Engineer: A lone phenylalanine stands out in the helical site on our target, a DUF4351 domain-containing protein from Sporosarcina.

The target sequence is: MTLADQWREEGLQKGIEKGKQIGKEEALAEVAANQLTERFGKLPVDIKDAIMRADSIALGLLLSNIFRYESVEDVWKYIQ

The starting nanobody is: EVQLVESGGGLVQAGGSLRLSCVASGITVSDAFLAWYRQPPGNERDWVATIFDEHIFYADSVKGRFTVSRDNAKNTLYLQMNSLEPEDTATYYCWDVLNNIWGQGTLVTVSS

How do they meet?

Analyst: That phenylalanine, target F67, lies against binder Y37, W95 and W102. The binder's CDR1 and CDR2 loops cover target L28, I57 and G60, and binder T50 hydrogen bonds to target S64. Numbering is sequential along each chain, with no antibody scheme. Every structure and binding outcome here is computed rather than measured.

Engineer: The first mutant changes the binder's F to L at position 52, W to E at position 95 and L to M at position 98. The old residues touch target S56 and G60, F67, and L28 and V31, respectively. What happens?

Analyst: Predicted binding is reduced, and no reliable bound arrangement emerges. Putting a charge beside target F67 may hurt, but the three effects cannot be separated.

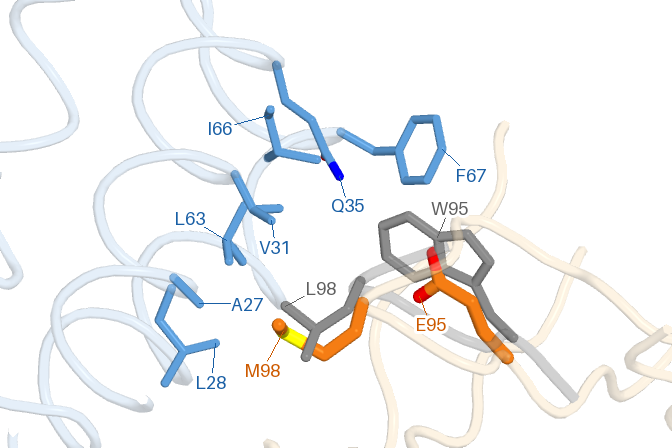
L to M at position 98 and W to E at position 95, with old side chains gray, new ones orange, and target residues including L28, V31 and F67 blue. In every panel, a dashed line is a polar contact in that particular model; the text goes by what most predictions agree on, which may be fewer bonds.

Engineer: What about F to W at position 52 alone, replacing the ring against target S56 and G60?

Analyst: Predicted binding is essentially unchanged, so the start remains the running best. W52 reaches target L28 and I57 and keeps S56 but leaves G60, probably an even trade.

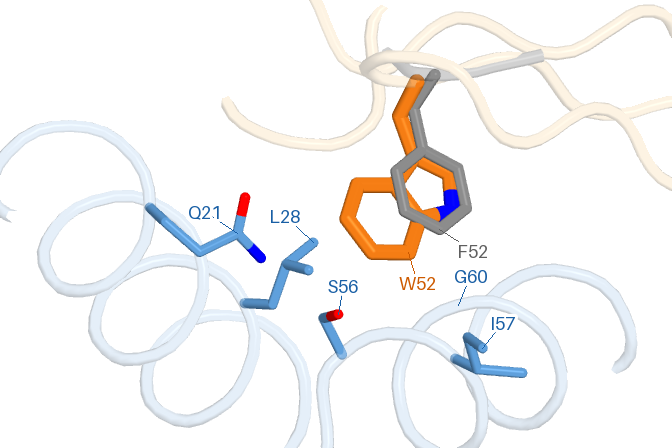
F to W at position 52, with target L28, S56, I57 and G60.

Engineer: Binder W95 rests on target F67. How does W to D at position 95 fare?

Analyst: It reduces predicted binding, and the binder's placement becomes uncertain. A short, charged side chain is probably a poor substitute for an aromatic face against F67.

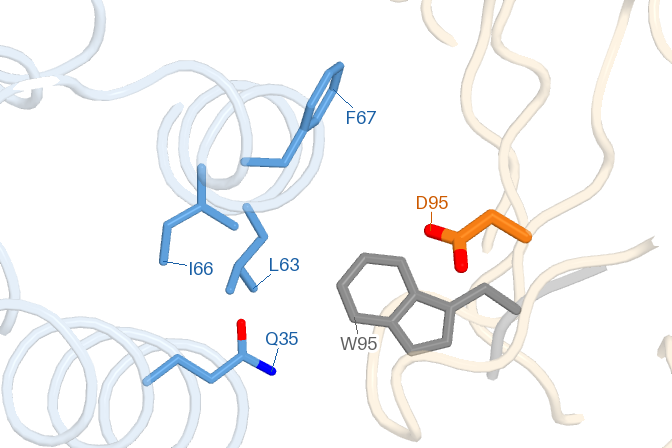
W to D at position 95, with target Q35, L63, I66 and F67.

Engineer: And T to S at position 50, where threonine hydrogen bonds to target S64?

Analyst: Predicted binding is improved, making this the running best. S50 keeps the hydrogen bond. Binder F33 gains target L63, binder W47 gains target N65, and binder F52 shifts from target S56 to I57. Dropping the methyl group while keeping the hydroxyl may let these neighbours settle better.

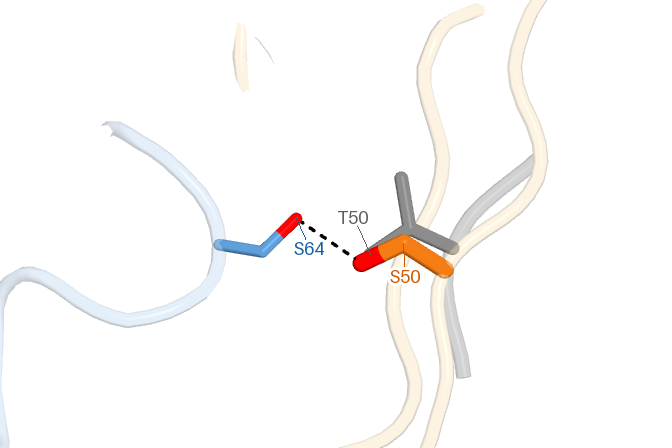
T to S at position 50, beside target S64.

Engineer: With S50 carried forward, binder F33 touches target L28, G60 and L63. What does F to M at position 33 do?

Analyst: Predicted binding is reduced. M33 retains target L28 and G60 but loses L63. A flexible chain probably fills the space over the target's glycine less well than a flat ring.

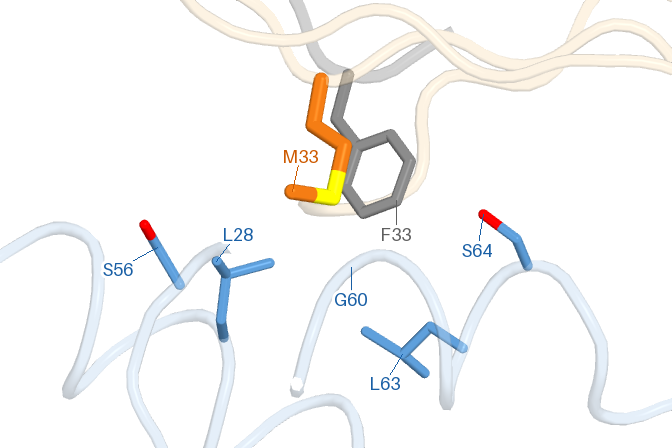
F to M at position 33, with target L28, G60 and L63.

Engineer: Next come F to W at position 52, V to A at position 97 and L to G at position 98. Currently F52 touches target I57 and G60, V97 touches target L63 and bonds through its backbone to Q35, and L98 meets target V31.

Analyst: Predicted binding is greatly improved, and all three mutations enter the running best. W52 lies against target K24 and L28, A97 keeps the backbone bond, and G98 only grazes target V31. Binder N100 now meets target Q35 and hydrogen bonds to E38, and binder F57 gains target G60, though binder W47 loses target N65. Since W52 alone is neutral in the starting design, a slimmer CDR3 may allow a better fit, but no single mutation can take the credit.

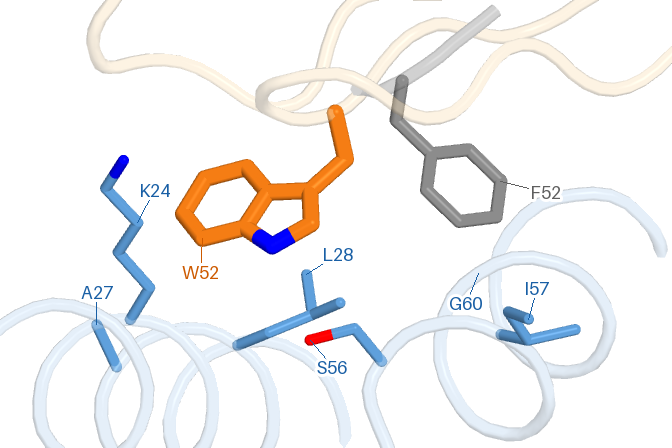
F to W at position 52, with target K24, L28, I57 and G60.

Engineer: Now take F to Y at position 33, D to S at position 53 and G to H at position 98. F33 covers target L28, G60 and L63, D53 forms a salt bridge with target K24, and G98 grazes target V31.

Analyst: Predicted binding is sharply reduced. Yet Y33 keeps those contacts and adds hydrogen bonds to target G60 and S64, while H98 rests on target V31. S53 loses the salt bridge and only brushes target Q21 and K24. Burying a hydroxyl or crowding CDR3 might outweigh the new bonds.

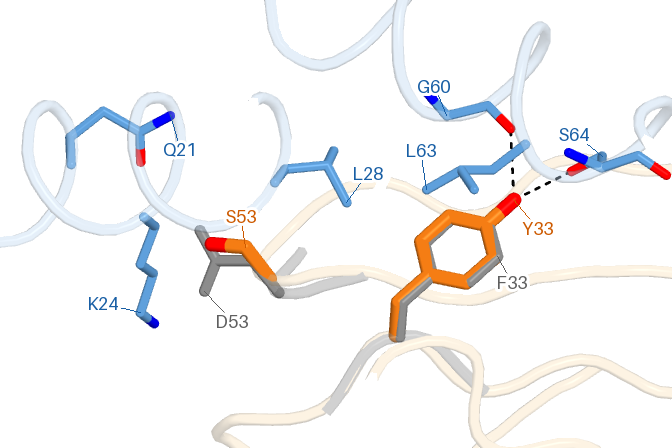
F to Y at position 33 and D to S at position 53, with target K24, G60 and S64.

Engineer: Binder A97 bonds to target Q35 through its backbone. What follows from A to D at position 97?

Analyst: Predicted binding is greatly reduced, with no dependable docking. The carboxylate would probably sit near hydrophobic target V31 and L63, shedding water without finding a charged partner.

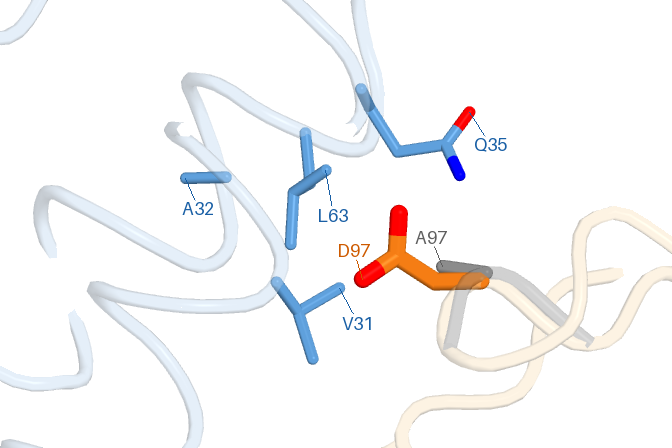
A to D at position 97, laid onto the earlier design's pose, with target V31, Q35 and L63.

Engineer: Consider F to I at position 33, W to I at position 52 and A to V at position 97. The old residues meet target L28, G60 and L63, then K24 and L28, then Q35.

Analyst: That strongly reduces predicted binding. I33 loses target L63, and I52 moves to target I57, G60 and L61. V97 keeps its backbone bond and adds target L63 and S64, while binder D53 stops lying against target K24 and bonds to S56. Losing both rings may shift the interface unfavorably.

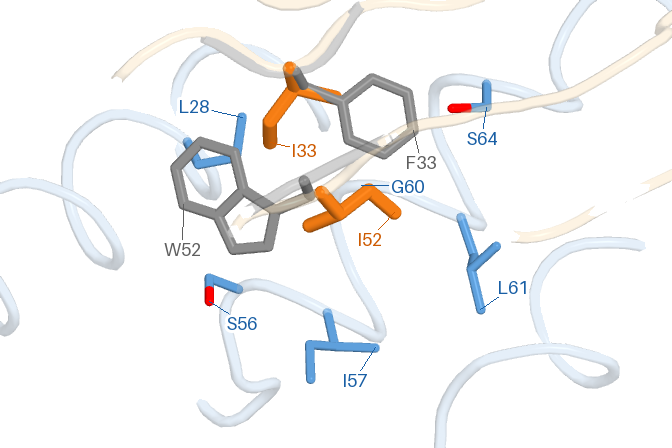
W to I at position 52 and F to I at position 33, the old binder laid onto the new pose, with target L28, I57 and G60.

Engineer: What if F to I at position 33 comes with S to T at position 50 and W to G at position 52? The two rings cover target K24, L28, G60 and L63, and the serine bonds to S64.

Analyst: Predicted binding is greatly reduced, and the complex is too uncertain to assign contacts. Removing both rings while restoring the less favored threonine plausibly compounds the losses.

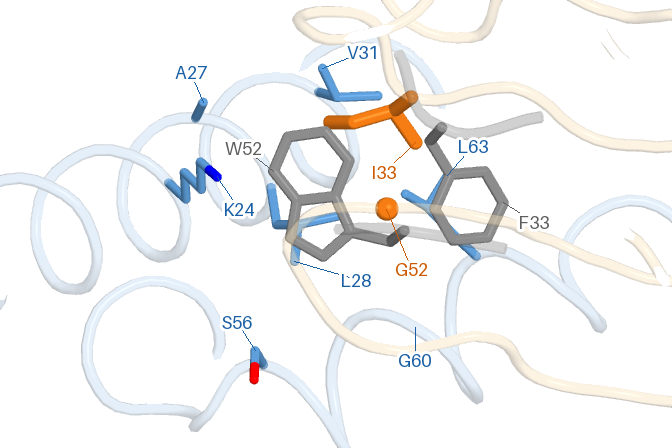
F to I at position 33 and W to G at position 52, with target K24, L28, G60 and L63.

Engineer: And just W to D at position 52, where the ring lies on target K24 and L28?

Analyst: Predicted binding is much reduced. D52 scarcely reaches target L28 and S56 and forms no salt bridge with K24. This position seems to need a broad packing surface more than a complementary charge.

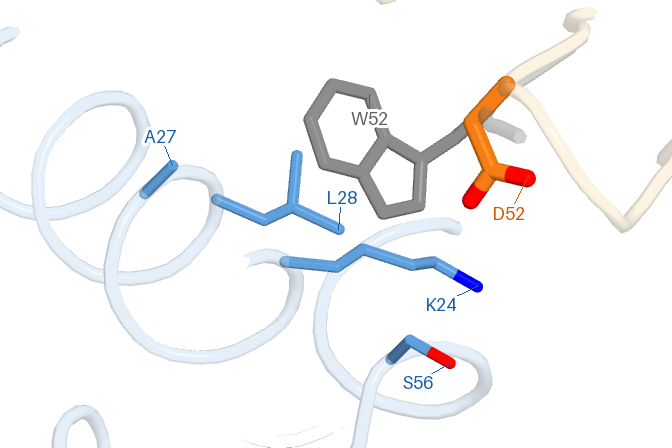
W to D at position 52, with target K24, L28 and S56.

Engineer: Another mutant has S to P at position 50, A to P at position 97 and G to A at position 98. The first two originals hydrogen bond to target S64 and Q35, and the glycine skims V31.

Analyst: Here predicted binding is sharply reduced. P50 touches target S64 without the hydrogen bond. P97 keeps its backbone bond and contacts target V31, Q35 and L63, while A98 still only skims V31. The missing hydroxyl or proline's backbone constraints may outweigh the added packing.

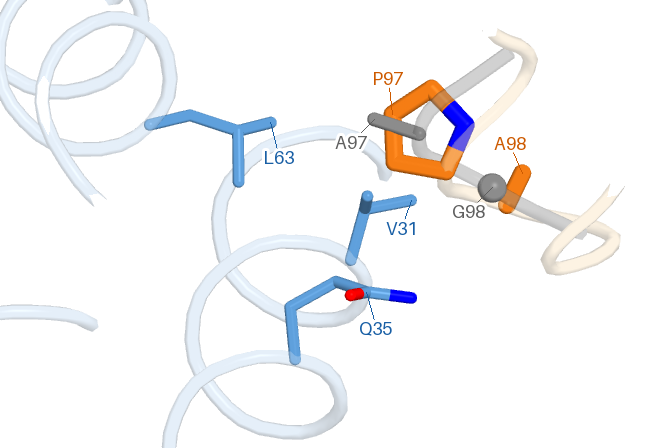
A to P at position 97 and G to A at position 98, with target V31, Q35 and L63.

Engineer: How about F to V at position 33, S to N at position 50 and H to Y at position 55? F33 covers target L28, G60 and L63, S50 bonds to target S64, and H55 touches target I57.

Analyst: Predicted binding is greatly reduced, leaving no trustworthy arrangement. Valine may be too short and asparagine too bulky for their places. The tyrosine's own effect is unknown.

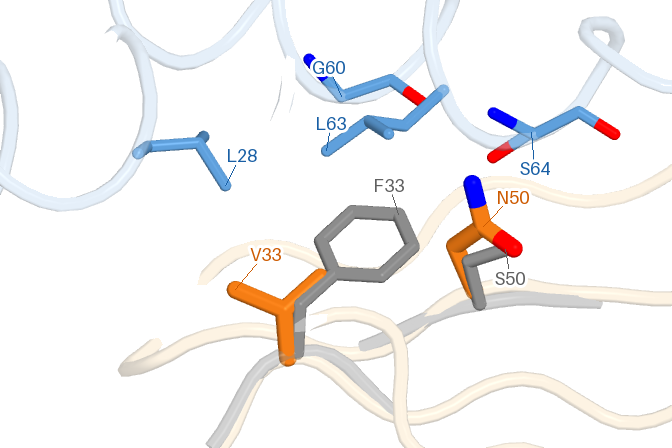
F to V at position 33 and S to N at position 50, laid onto the earlier design's pose, with target L28, G60, L63 and S64.

Engineer: Binder D53 makes that salt bridge with target K24. What does D to S at position 53 do alone?

Analyst: Predicted binding is about unchanged, and the running best keeps D53. S53 hydrogen bonds to target K24, so a neutral polar partner seems sufficient. This suggests the earlier loss involving S53 owes more to binder Y33, H98 or the combination.

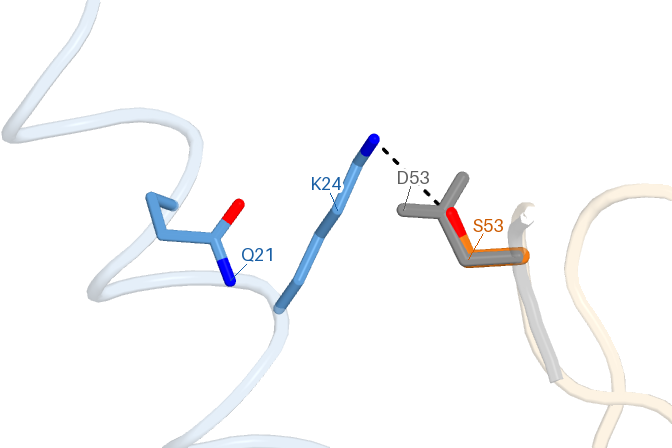
D to S at position 53, with target Q21 and K24.

Engineer: Binder W95 now touches target Q35 and F67. What about W to M at position 95?

Analyst: The mutation greatly reduces predicted binding. M95 holds no persistent target contact, and binder N100 no longer rests against target Q35. Hydrophobicity alone appears insufficient without tryptophan's size and shape.

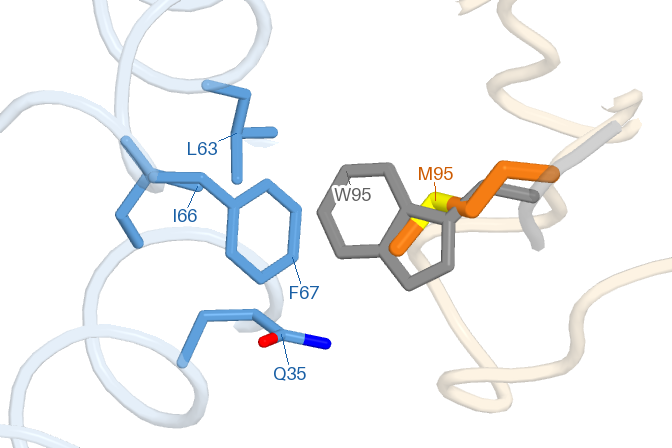
W to M at position 95, with target Q35 and F67.

Engineer: Suppose we combine H to E at position 55, W to V at position 95 and N to Y at position 100. H55 meets target I57, W95 meets target Q35 and F67, and N100 meets target Q35 and E38.

Analyst: Predicted binding is strongly reduced, and the binder cannot be placed with confidence. Losing W95 is a likely cause, given the single mutations there, though the others may contribute.

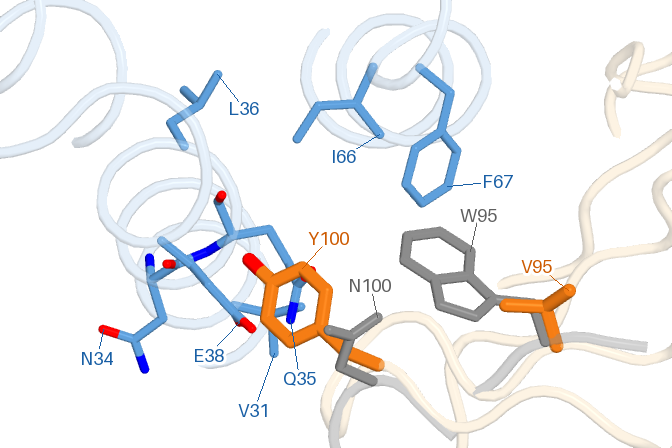
N to Y at position 100 and W to V at position 95, laid onto the earlier design's pose, with target Q35, E38 and F67.

Engineer: What of D to W at position 53, G to F at position 98 and N to L at position 100? D53 pairs with target K24, G98 grazes target V31, and N100 touches target Q35 and bonds to E38.

Analyst: Predicted binding is greatly reduced. The new side chains lie against target K24, V31 and Q35, respectively, and binder E54 takes over the salt bridge. The hydrogen bond to target E38 disappears, which, along with a bulkier CDR3, may explain the loss.

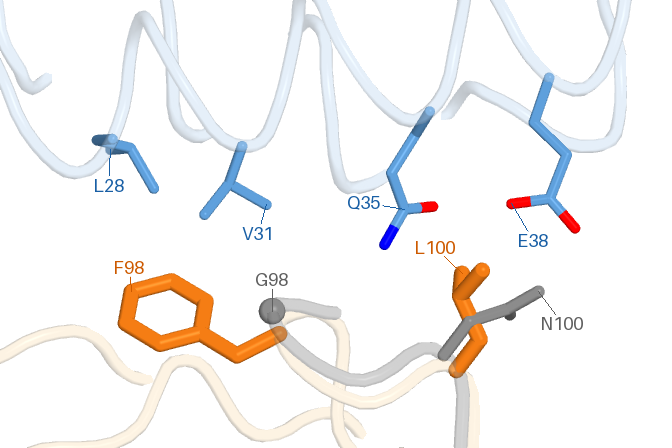
N to L at position 100 and G to F at position 98, with target V31, Q35 and E38.

Engineer: Which design is best overall?

Analyst: It carries T to S at position 50, F to W at position 52, V to A at position 97 and L to G at position 98. Its predicted binding is greatly improved over the start, with a confidently modelled interface.

Its sequence is: EVQLVESGGGLVQAGGSLRLSCVASGITVSDAFLAWYRQPPGNERDWVASIWDEHIFYADSVKGRFTVSRDNAKNTLYLQMNSLEPEDTATYYCWDAGNNIWGQGTLVTVSS

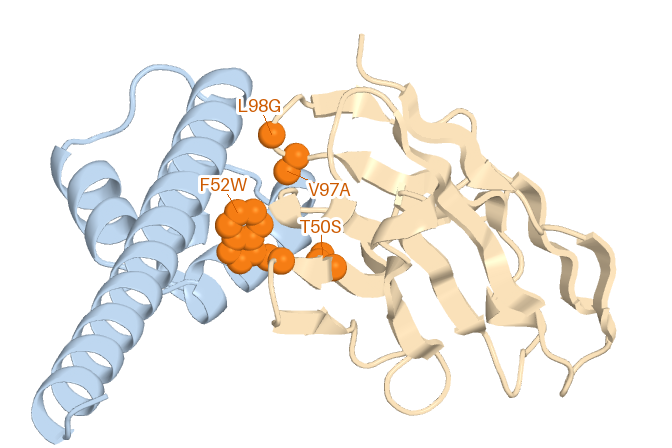
The whole final complex, with the target pale blue, the binder pale orange, and side chains differing from the start as orange spheres.

Engineer: So what does this target want from a binder?

Analyst: The predictions favor broad aromatic side chains: F33 over target L28, G60 and L63, W52 against target K24 and L28, and W95 against target Q35 and F67. They favor a small hydroxyl at position 50 for target S64, and accept aspartate or serine at position 53. Small A97 and G98, with N100 bonding to target E38, are favored as a group, though their separate contributions remain unresolved.

Binder Y37, W47, F57 and W102 add further aromatic contacts, and binder D46 pairs with target R68, but no mutant tests them. The predictions argue against removing the rings at positions 33, 52 and 95, placing negative charge at 52, 95 or 97, and, less certainly, enlarging position 98. Extra contacts alone do not ensure improved predicted binding.